The target was antibiotic biosynthesis monooxygenase from Actinomycetota.

Target sequence: MQAAGVTDDSARVVTVFRSRLREDAGANGYYELTAKLDARARAMPGFVDAKTFTAADGERVTVVTFDNAEHQRAWGQDPEHREAQRRGREEFYSEYSISVCEERHRGVFRRG

Starting antibody Fv, numbered sequentially along the heavy (H:) and light (L:) chains: VH: QITLKESGPTLVKPTQTLTLTCTFSGFSIDSVAVWVSWIRQPPGKALEWLASIYWNDDKYYNPSLKSRLTVTKDTSKNQVVLTMTNMDPVDTATYYCARLENFAFKYWGQGTLVTVSS VL: DIQMTQSPSSLSTSVGDRVTITCRASQDIDDDLAWYQQKPGKAPKLLIYDADKLQSGVASRFSGSGSGTDFTFTISSLQPEDVATYFCQQHDSLTFTFGQGTKLEIK

In silico complex, binder last:
């Protein structure tokens, strides 16, 4: 079933963050910092969901959803989030990519 | 239209505490991601960032001045207040409040000159 | 903290000339740099953010470039109203710091 009526102004914004960790990321405090940021993101207005997946080859994907572009932009400009991004480039990641996408369609299935 | 305006004393004696107020129009200090800073400029010298306050009440201070600075907000009056203790003649400067956008200072108050002398 | 060093400290040129001002950071700041114009008795005006992005409503003769530690601000053709002091500012750190400024005058 296609979601009807989603426009650019009201569309959810989905951020797809792909990364590979440095071997010393844990020793540098990666897991403690990401837990702090997860809690902070969940407290932002318009937060919908966030989840991290790890592929068999070790690549990680974090998917974060906000209910509109304004709220996603506010998270992108958060000072603690900005500082964590800086630390990520220096201390945590060997590579990463970010895609910020407007959701054009959403379908949900649950057995039950 | 977004505006900021500084208010407070223009003359302060050495050792006194300075209190400055920034009043906002066209936005609320509690609006999501609103980030406001105090910046000063001694006559003929570079700008110096003093303190910032974020919409969720997080506060950030210039490390070299942190022991002398307090920044607070008063949402009922749509104001931010800076307090700076133990004023000295070297603190003579124009004091600005400014709102960040993309971590650059896009909106500025007109500034208020504070002179510290006996 | 991150120190910002501007060059030159002052500059005097003619209307229509190309103006170049540089800013050097004491450490890598990626593209986290802004440029401001300040006229006497006035608050600074934001011209450029993120090293090369022109602020809305700012004339296209103003531009910026650079990344890492070395940044350049350019006025392609100086106009009389461009007489001012120009400052850079880094925002890679939440401890924001500013350059000392470059005073621009017309001969």
């Amino acid at each position: 079933m296609q979601a009807a009526g989603v426009t650019d102004d009201s569309a959810r914004v989905v951020t797809v963050f792909r990364s590979r960790l440095r071997e010393d990321a844990g020793a540098n405090g990666y897991y403690e910092l990401t837990a702090k940021l997860d809690a902070r993101a969940r407290a932002m207005p318009g937060f919908v969901d966030a989840k991290t997946f790890t592929a068999a080859d070790g690549e990680r994907v974090t998917v974060v959803t906000f209910d509109n572009a304004e709220h996603q932009r506010a998270w992108g400009q958060d000072p603690e989030h900005r500082e964590a991004q800086r630390r990520g480039r220096e201390e945590f990641y060997s590579e990463y990519s970010i895609s910020v996408c407007e959701e054009r369609h959403r379908g949900v299935f649950r057995r039950g | 239209q977004i505006t900021l305006k500084e208010s407070g004393p223009t003359l302060v004696k050495p050792t006194q505490t300075l209190t400055l107020t920034c009043t906002f129009s066209g936005f609320s200090i509690d609006s999501v991601a609103v980030w406001v800073s105090w910046i000063r400029q001694p006559p003929g010298k570079a700008l110096e960032w003093l303190a910032s306050i974020y919409w969720n009440d997080d506060k950030y201070y210039n490390p070299s001045l942190k022991s002398r600075l307090t920044v607070t907000k008063d949402t009922s009056k749509n104001q931010v207040v800076l307090t700076m203790t133990n004023m000295d003649p070297v603190d003579t400067a124009t004091y600005y409040c400014a709102r960040l956008e993309n971590f650059a200072f896009k909106y500025w108050g007109q500034g208020t000159l504070v002179t510290v002398s006996s | 903290d991150i120190q910002m060093t501007q060059s030159p400290s002052s500059l005097s040129t003619s209307v229509g000339d190309r103006v170049t001002i540089t800013c050097r950071a004491s450490q890598d700041i990626d593209d986290d740099l802004a440029w401001y114009q300040q006229k006497p008795g006035k608050a600074p005006k934001l011209l450029i953010y993120d090293a090369d992005k022109l602020q809305s409503g700012v004339a296209s003769r103003f531009s910026g470039s650079g990344s890492g530690t070395d940044f350049t601000f350019t006025i392609s053709s100086l106009q009389p109203e461009d007489v001012a002091t120009y400052f850079c500012q880094q925002h890679d750190s939440l401890t924001f710091t500013f350059g000392q400024g470059t005073k621009l005058e017309i001969k």

All structures and binding outcomes here came from prediction, and none was measured.

## Variant 1

Judged against the starting Fv, H:A33G, H:Y54F, H:E101D and H:K106A together improved predicted binding. H:D101 formed a new salt bridge with target R73. H:F54 gave up the tyrosine's hydrogen bond to target D78 but lay against Q77, D78 and P79. H:G33 loosened the contact with target A74, and H:106 had no steady contact before or after. No single mutation could be credited, and all four were carried forward in the new parent.

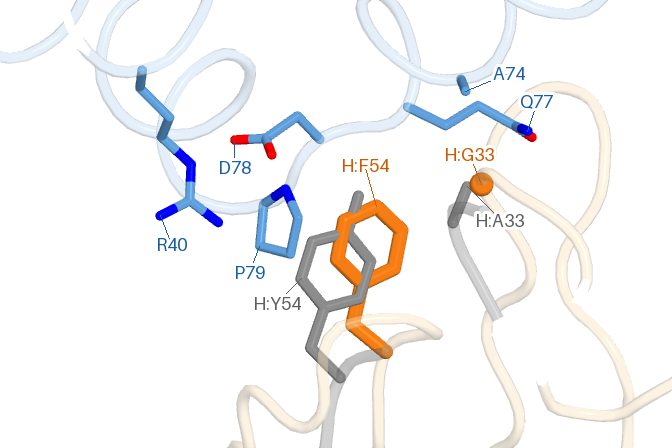
H:Y54F and H:A33G near target A74, Q77, D78 and P79, with old side chains gray, new ones orange and target residues blue. Each close-up shows one of several predicted models, with close polar atoms joined by dashes; the description keeps to bonds found in a majority of the models.

## Variant 2

Applied to the parent, H:F54Y with L:D92G disfavored modelled binding. The restored hydroxyl bonded to the backbone of target A74, while L:G92 lost the salt bridge to target R89 and only grazed R86. The new bond apparently did not offset the losses, and the parent was kept.

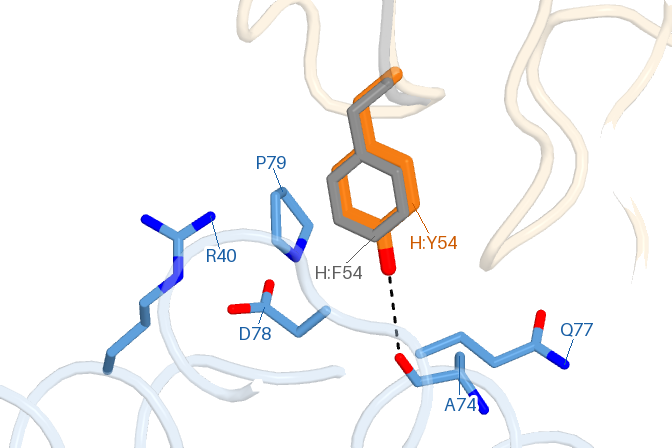
H:F54Y beside target A74, D78 and P79.

## Variant 3

The prediction for H:W35L with H:F54K was a large setback. Both aromatic rings had rested against target P79, and without them the Fv could not be placed reliably. Proline stacks well with aromatics, so this pair may have removed an anchor.

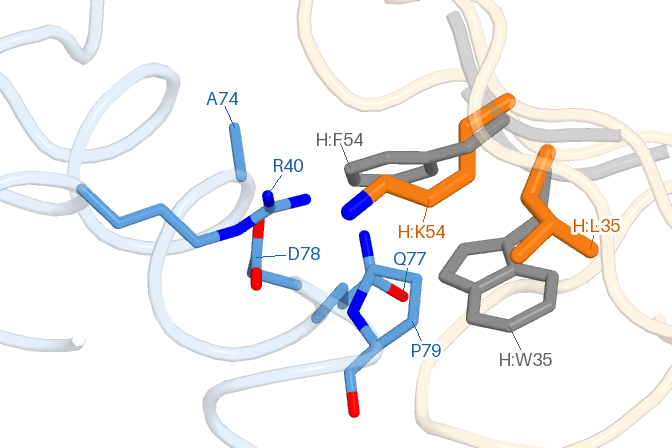
H:F54K and H:W35L laid onto the parent's pose, near target Q77, D78 and P79.

## Variant 4

Had H:G33W, H:Y60I, H:L100D and L:S93M been adopted, the expected hold on the target would have been far weaker. No dependable complex emerged. Tryptophan may have been too bulky where H:G33 skimmed target A74 and Q77, and the H:Y60 side chain that met P79 and E80 was gone too.

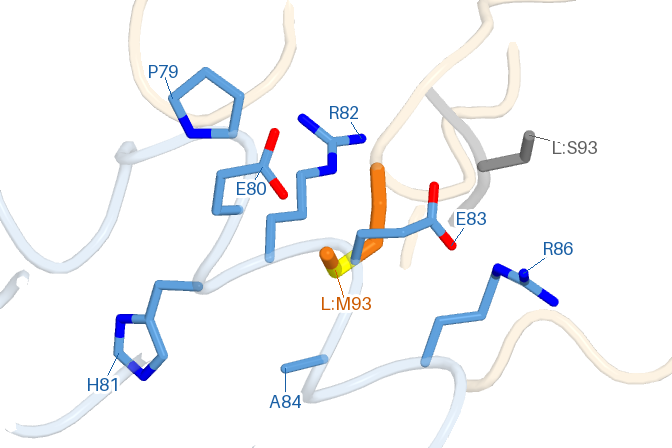
L:S93M laid onto the parent's pose, near target R82, E83 and R86.

## Variant 5

In this binder, L:H91L with L:D92E left predicted binding about the same. L:E92 preserved the contact with target R86 and the salt bridge to R89. L:L91 lost the hydrogen bonding to target R82, and H:D101 lost its bridge to R73, suggesting neither was essential. The parent stayed.

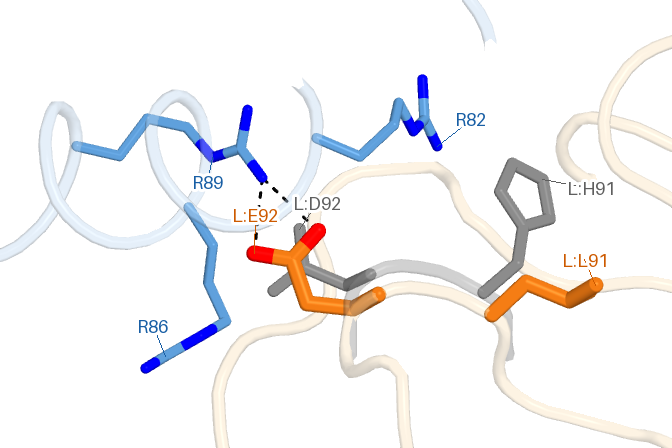
L:D92E and L:H91L with target R82, R86 and R89.

## Variant 6

Compared with the parent, H:F54I with H:N102T made no clear difference to computed binding and was not kept. H:I54 still covered target P79, though no longer Q77 or D78. H:T102 lost the hydrogen bonds to target R73 and Q77. Nonpolar contact with the proline may have been the main job of H:54.

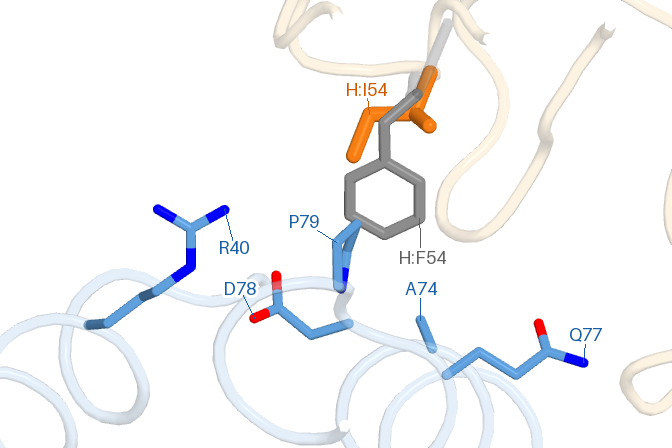
H:F54I beside target Q77, D78 and P79.

## Variant 7

Introduced into the parent, H:V32L with H:F54N strongly disfavored predicted binding. There was no trustworthy pose to inspect. Asparagine would offer target P79 little nonpolar surface, and leucine might have crowded the spot where H:V32 met target P45, E70 and A74.

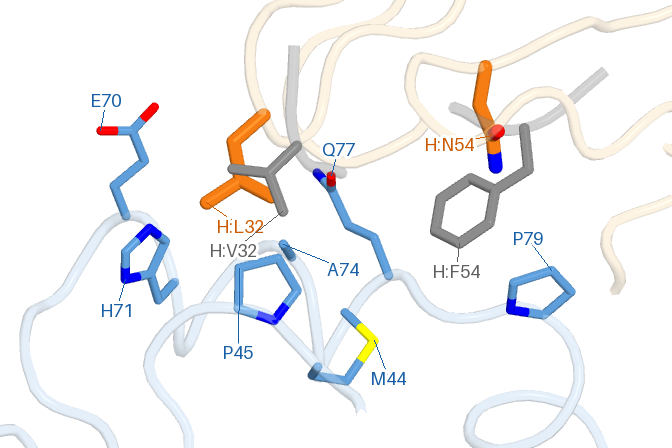
H:V32L and H:F54N with target P45, E70, A74 and P79.

## Variant 8

Taken together, H:V32N, H:Y60W, H:F103N and L:H91D were a predicted setback. H:N103 exchanged the ring's packing against target G76, Q77 and R82 for a hydrogen bond to R82, and H:N32 retained only P45. H:W60 still reached target P79 and E80, while L:D91 kept the backbone bond to R82. Lost nonpolar contact was a plausible cause.

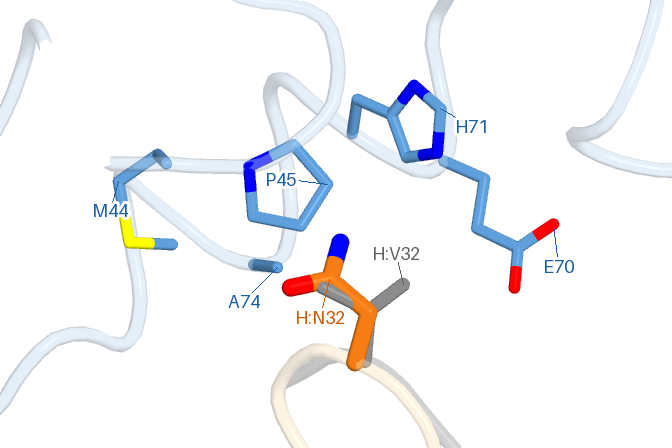
H:V32N near target P45, E70 and A74.

## Variant 9

With H:G33A and L:D32N, the target was expected to be held about as tightly as before. H:A33 took up the contact with target A74 as H:V32 lost it, and L:N32 gained a hydrogen bond to target R82. A methyl group seemed tolerable at H:33, but the parent was retained.

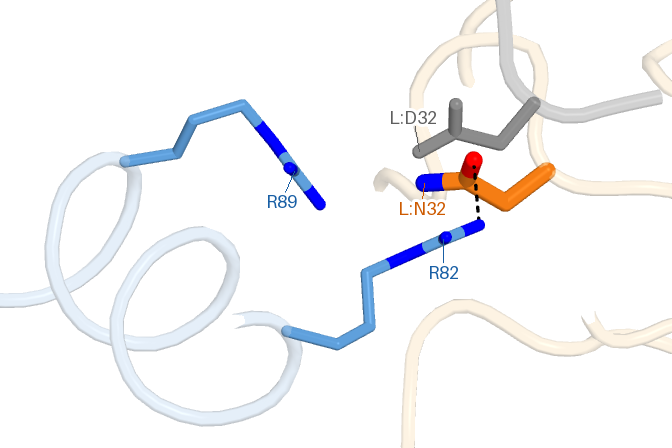
L:D32N with target R82 and R89.

## Variant 10

In this Fv, H:D58E with H:D101E did not appreciably alter modelled binding. The longer H:E58 kept the salt bridge to target R40, whereas H:E101 lost the one to R73. Elsewhere, L:D30 gained a bridge to target R89 and H:Y60 lost its hydrogen bond to E80. These shifts may have cancelled out, and the parent stood.

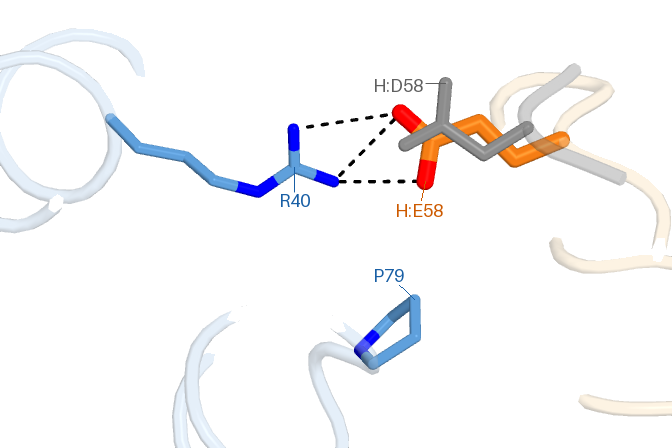
H:D58E with target R40 and P79.

## Variant 11

Judged against the parent, H:Y60I with L:L94G greatly diminished predicted binding. Both original side chains had leaned on target P79, with H:Y60 also reaching E80 and L:L94 reaching E83. No convincing pose remained, perhaps because too much of the surface around the proline had been removed.

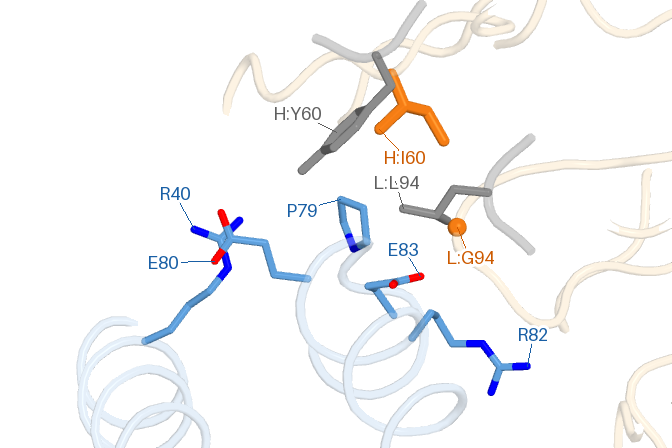
H:Y60I and L:L94G around target P79, E80 and E83.

## Variant 12

Applied to the parent, H:F54H, H:F103Q, L:D92Q and L:L94Y disfavored computed binding. H:H54 only brushed target D78 and P79, and H:Q103 traded aromatic packing for a hydrogen bond to the Q77 backbone. L:Q92 lost the bridge to target R89, while L:Y94 kept the leucine's contacts. As in variant 8, polar groups seemed poor substitutes for phenylalanine.

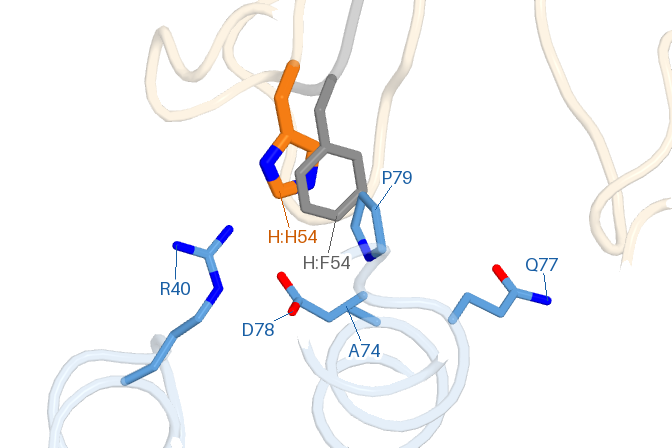
H:F54H beside target Q77, D78 and P79.

## Variant 13

The prediction for H:D58E with L:L94K was an improvement. Where leucine had lain against target P79 and E83, L:K94 formed salt bridges with E80 and E83, matching the acidic side of that helix. H:E58 kept its bridge to target R40, and L:D30 and L:D50 gained bridges to R89 and R82, respectively. The lysine looked the likelier contributor, although it was never tried alone. This became the parent.

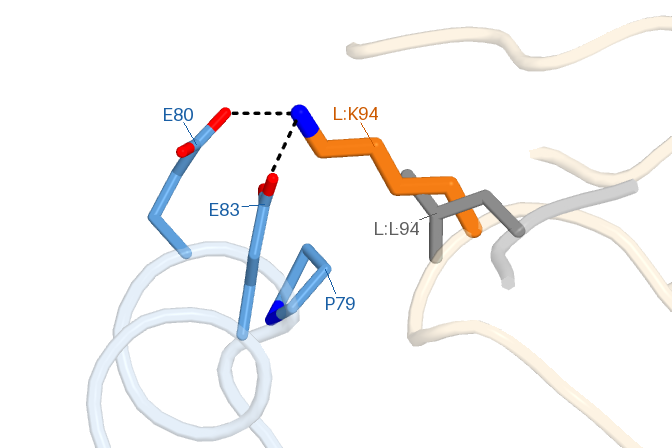
L:L94K near target P79, E80 and E83, with the old binder laid onto the new pose.

## Variant 14

Had H:G33K and H:E58D been adopted, the target would have been held far more weakly, by prediction. H:K33 put a positive charge near target R73, and H:W35 and H:N102 lost their hydrogen bonds to target Q77. Since H:D58 still paired with target R40, repulsion or crowding from the lysine was the likelier explanation.

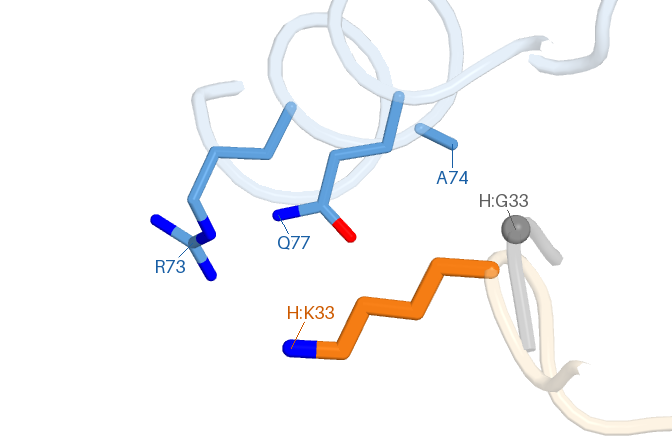
H:G33K with target R73, A74 and Q77.

## Variant 15

In this binder, H:W55R with H:Y60F sharply reduced predicted binding, leaving no credible complex. H:W55 had covered target M44 and P45, a nonpolar patch ill suited to arginine. H:Y60F retained a ring for target P79 and looked milder, though the two effects were not separated.

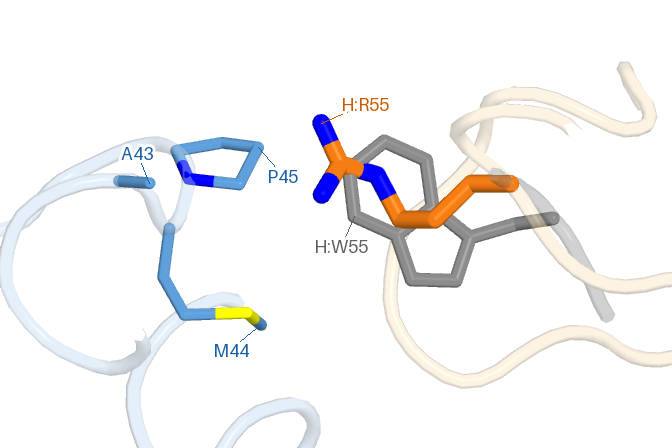
H:W55R beside target A43, M44 and P45.

## Variant 16

Relative to the parent, H:W35H, H:Y60V, L:D28N and L:D32Q greatly diminished modelled binding. H:H35 and H:V60 both lost touch with target P79, and the tryptophan's bond to the Q77 backbone disappeared. L:Q32 offered only a hydrogen bond to target R82 in place of salt bridges to R82 and R86, and L:N28 lost a backbone bond to R86. Any of these losses could have contributed.

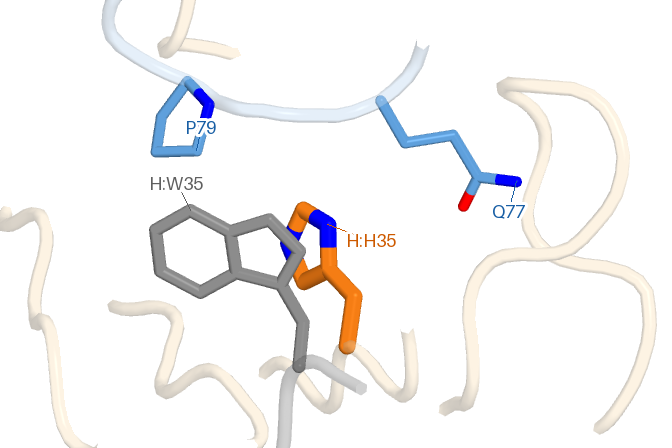
H:W35H with target Q77 and P79.

## Variant 17

Made in the parent, H:F54Y with L:K94L strongly disfavored predicted binding. L:L94 contacted target P79 and E83 but could not keep the lysine's salt bridges. H:Y54 again bonded to the target A74 backbone, while H:W55 slipped off M44 and H:F103 off P79. The result fitted a preference for H:F54 and L:K94 without showing which mattered more.

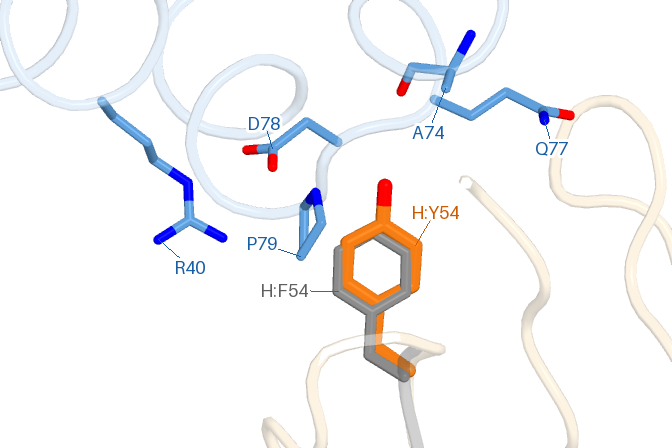
H:F54Y near target A74, Q77, D78 and P79.

## Variant 18

Together, H:V32A and L:D30F were a computed improvement. H:A32 kept target P45 but released A74, while H:G33 and H:L100 gained backbone hydrogen bonds to target Q77 and H:F54 regained contact with it. The smaller residue may have let the loops settle closer. L:F30 exchanged a salt bridge with target R89 for packing against R86 and E90. Both mutations were kept.

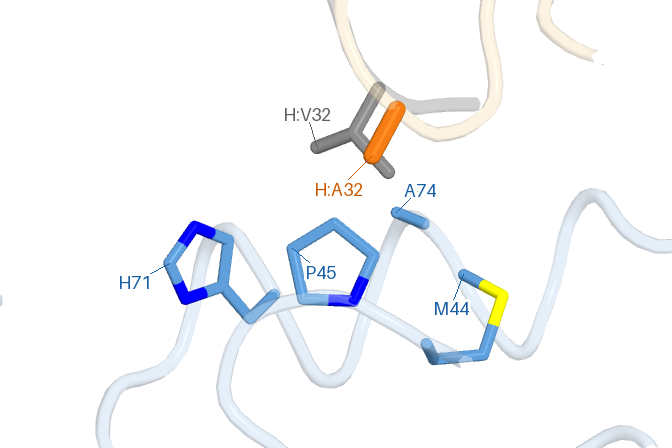
H:V32A near target M44, P45 and A74.

## The final design and what the predictions favored

Variant 18 was the best overall, predicted to bind far better than the start, with moderate confidence in its interface. It carried H:V32A, H:A33G, H:Y54F, H:D58E, H:E101D, H:K106A, L:D30F and L:L94K.

Final sequence: VH: QITLKESGPTLVKPTQTLTLTCTFSGFSIDSAGVWVSWIRQPPGKALEWLASIFWNDEKYYNPSLKSRLTVTKDTSKNQVVLTMTNMDPVDTATYYCARLDNFAFAYWGQGTLVTVSS VL: DIQMTQSPSSLSTSVGDRVTITCRASQDIFDDLAWYQQKPGKAPKLLIYDADKLQSGVASRFSGSGSGTDFTFTISSLQPEDVATYFCQQHDSKTFTFGQGTKLEIK

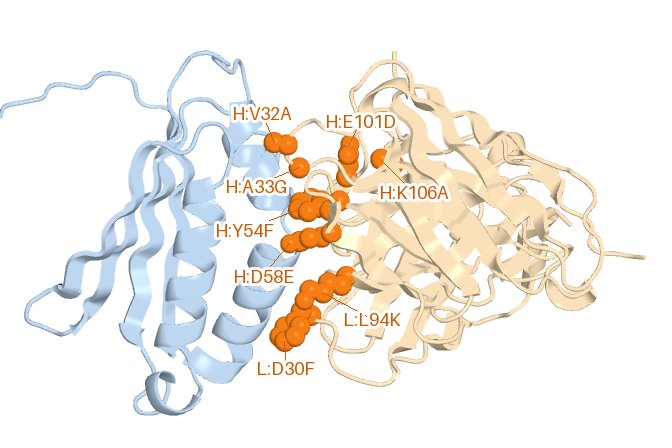
The final complex, with the target pale blue, the binder pale orange and side chains that differ from the start as orange spheres.

Because mutations always came in groups, the preferences at each position were inferred. Above all, the predictions favored an aromatic enclosure for target P79, built from H:W35, H:F54, H:Y60 and H:F103, with H:W55 covering target M44 and P45. Isoleucine appeared tolerable at H:54. Small residues suited H:32 and H:33, where the backbone approached target Q77.

Around that core, they favored complementary charges: an acid at H:58 for target R40, acids at L:32 and L:50 for the target's R82 and R86 patch, and lysine at L:94 for target E80 and E83. An aromatic at L:30 fitted against target R86 and E90.

The changes to avoid, on these predictions, were bulk or positive charge at H:33, polar replacements at H:54 or H:103, arginine at H:55, and smaller side chains at H:35, H:60 or L:94.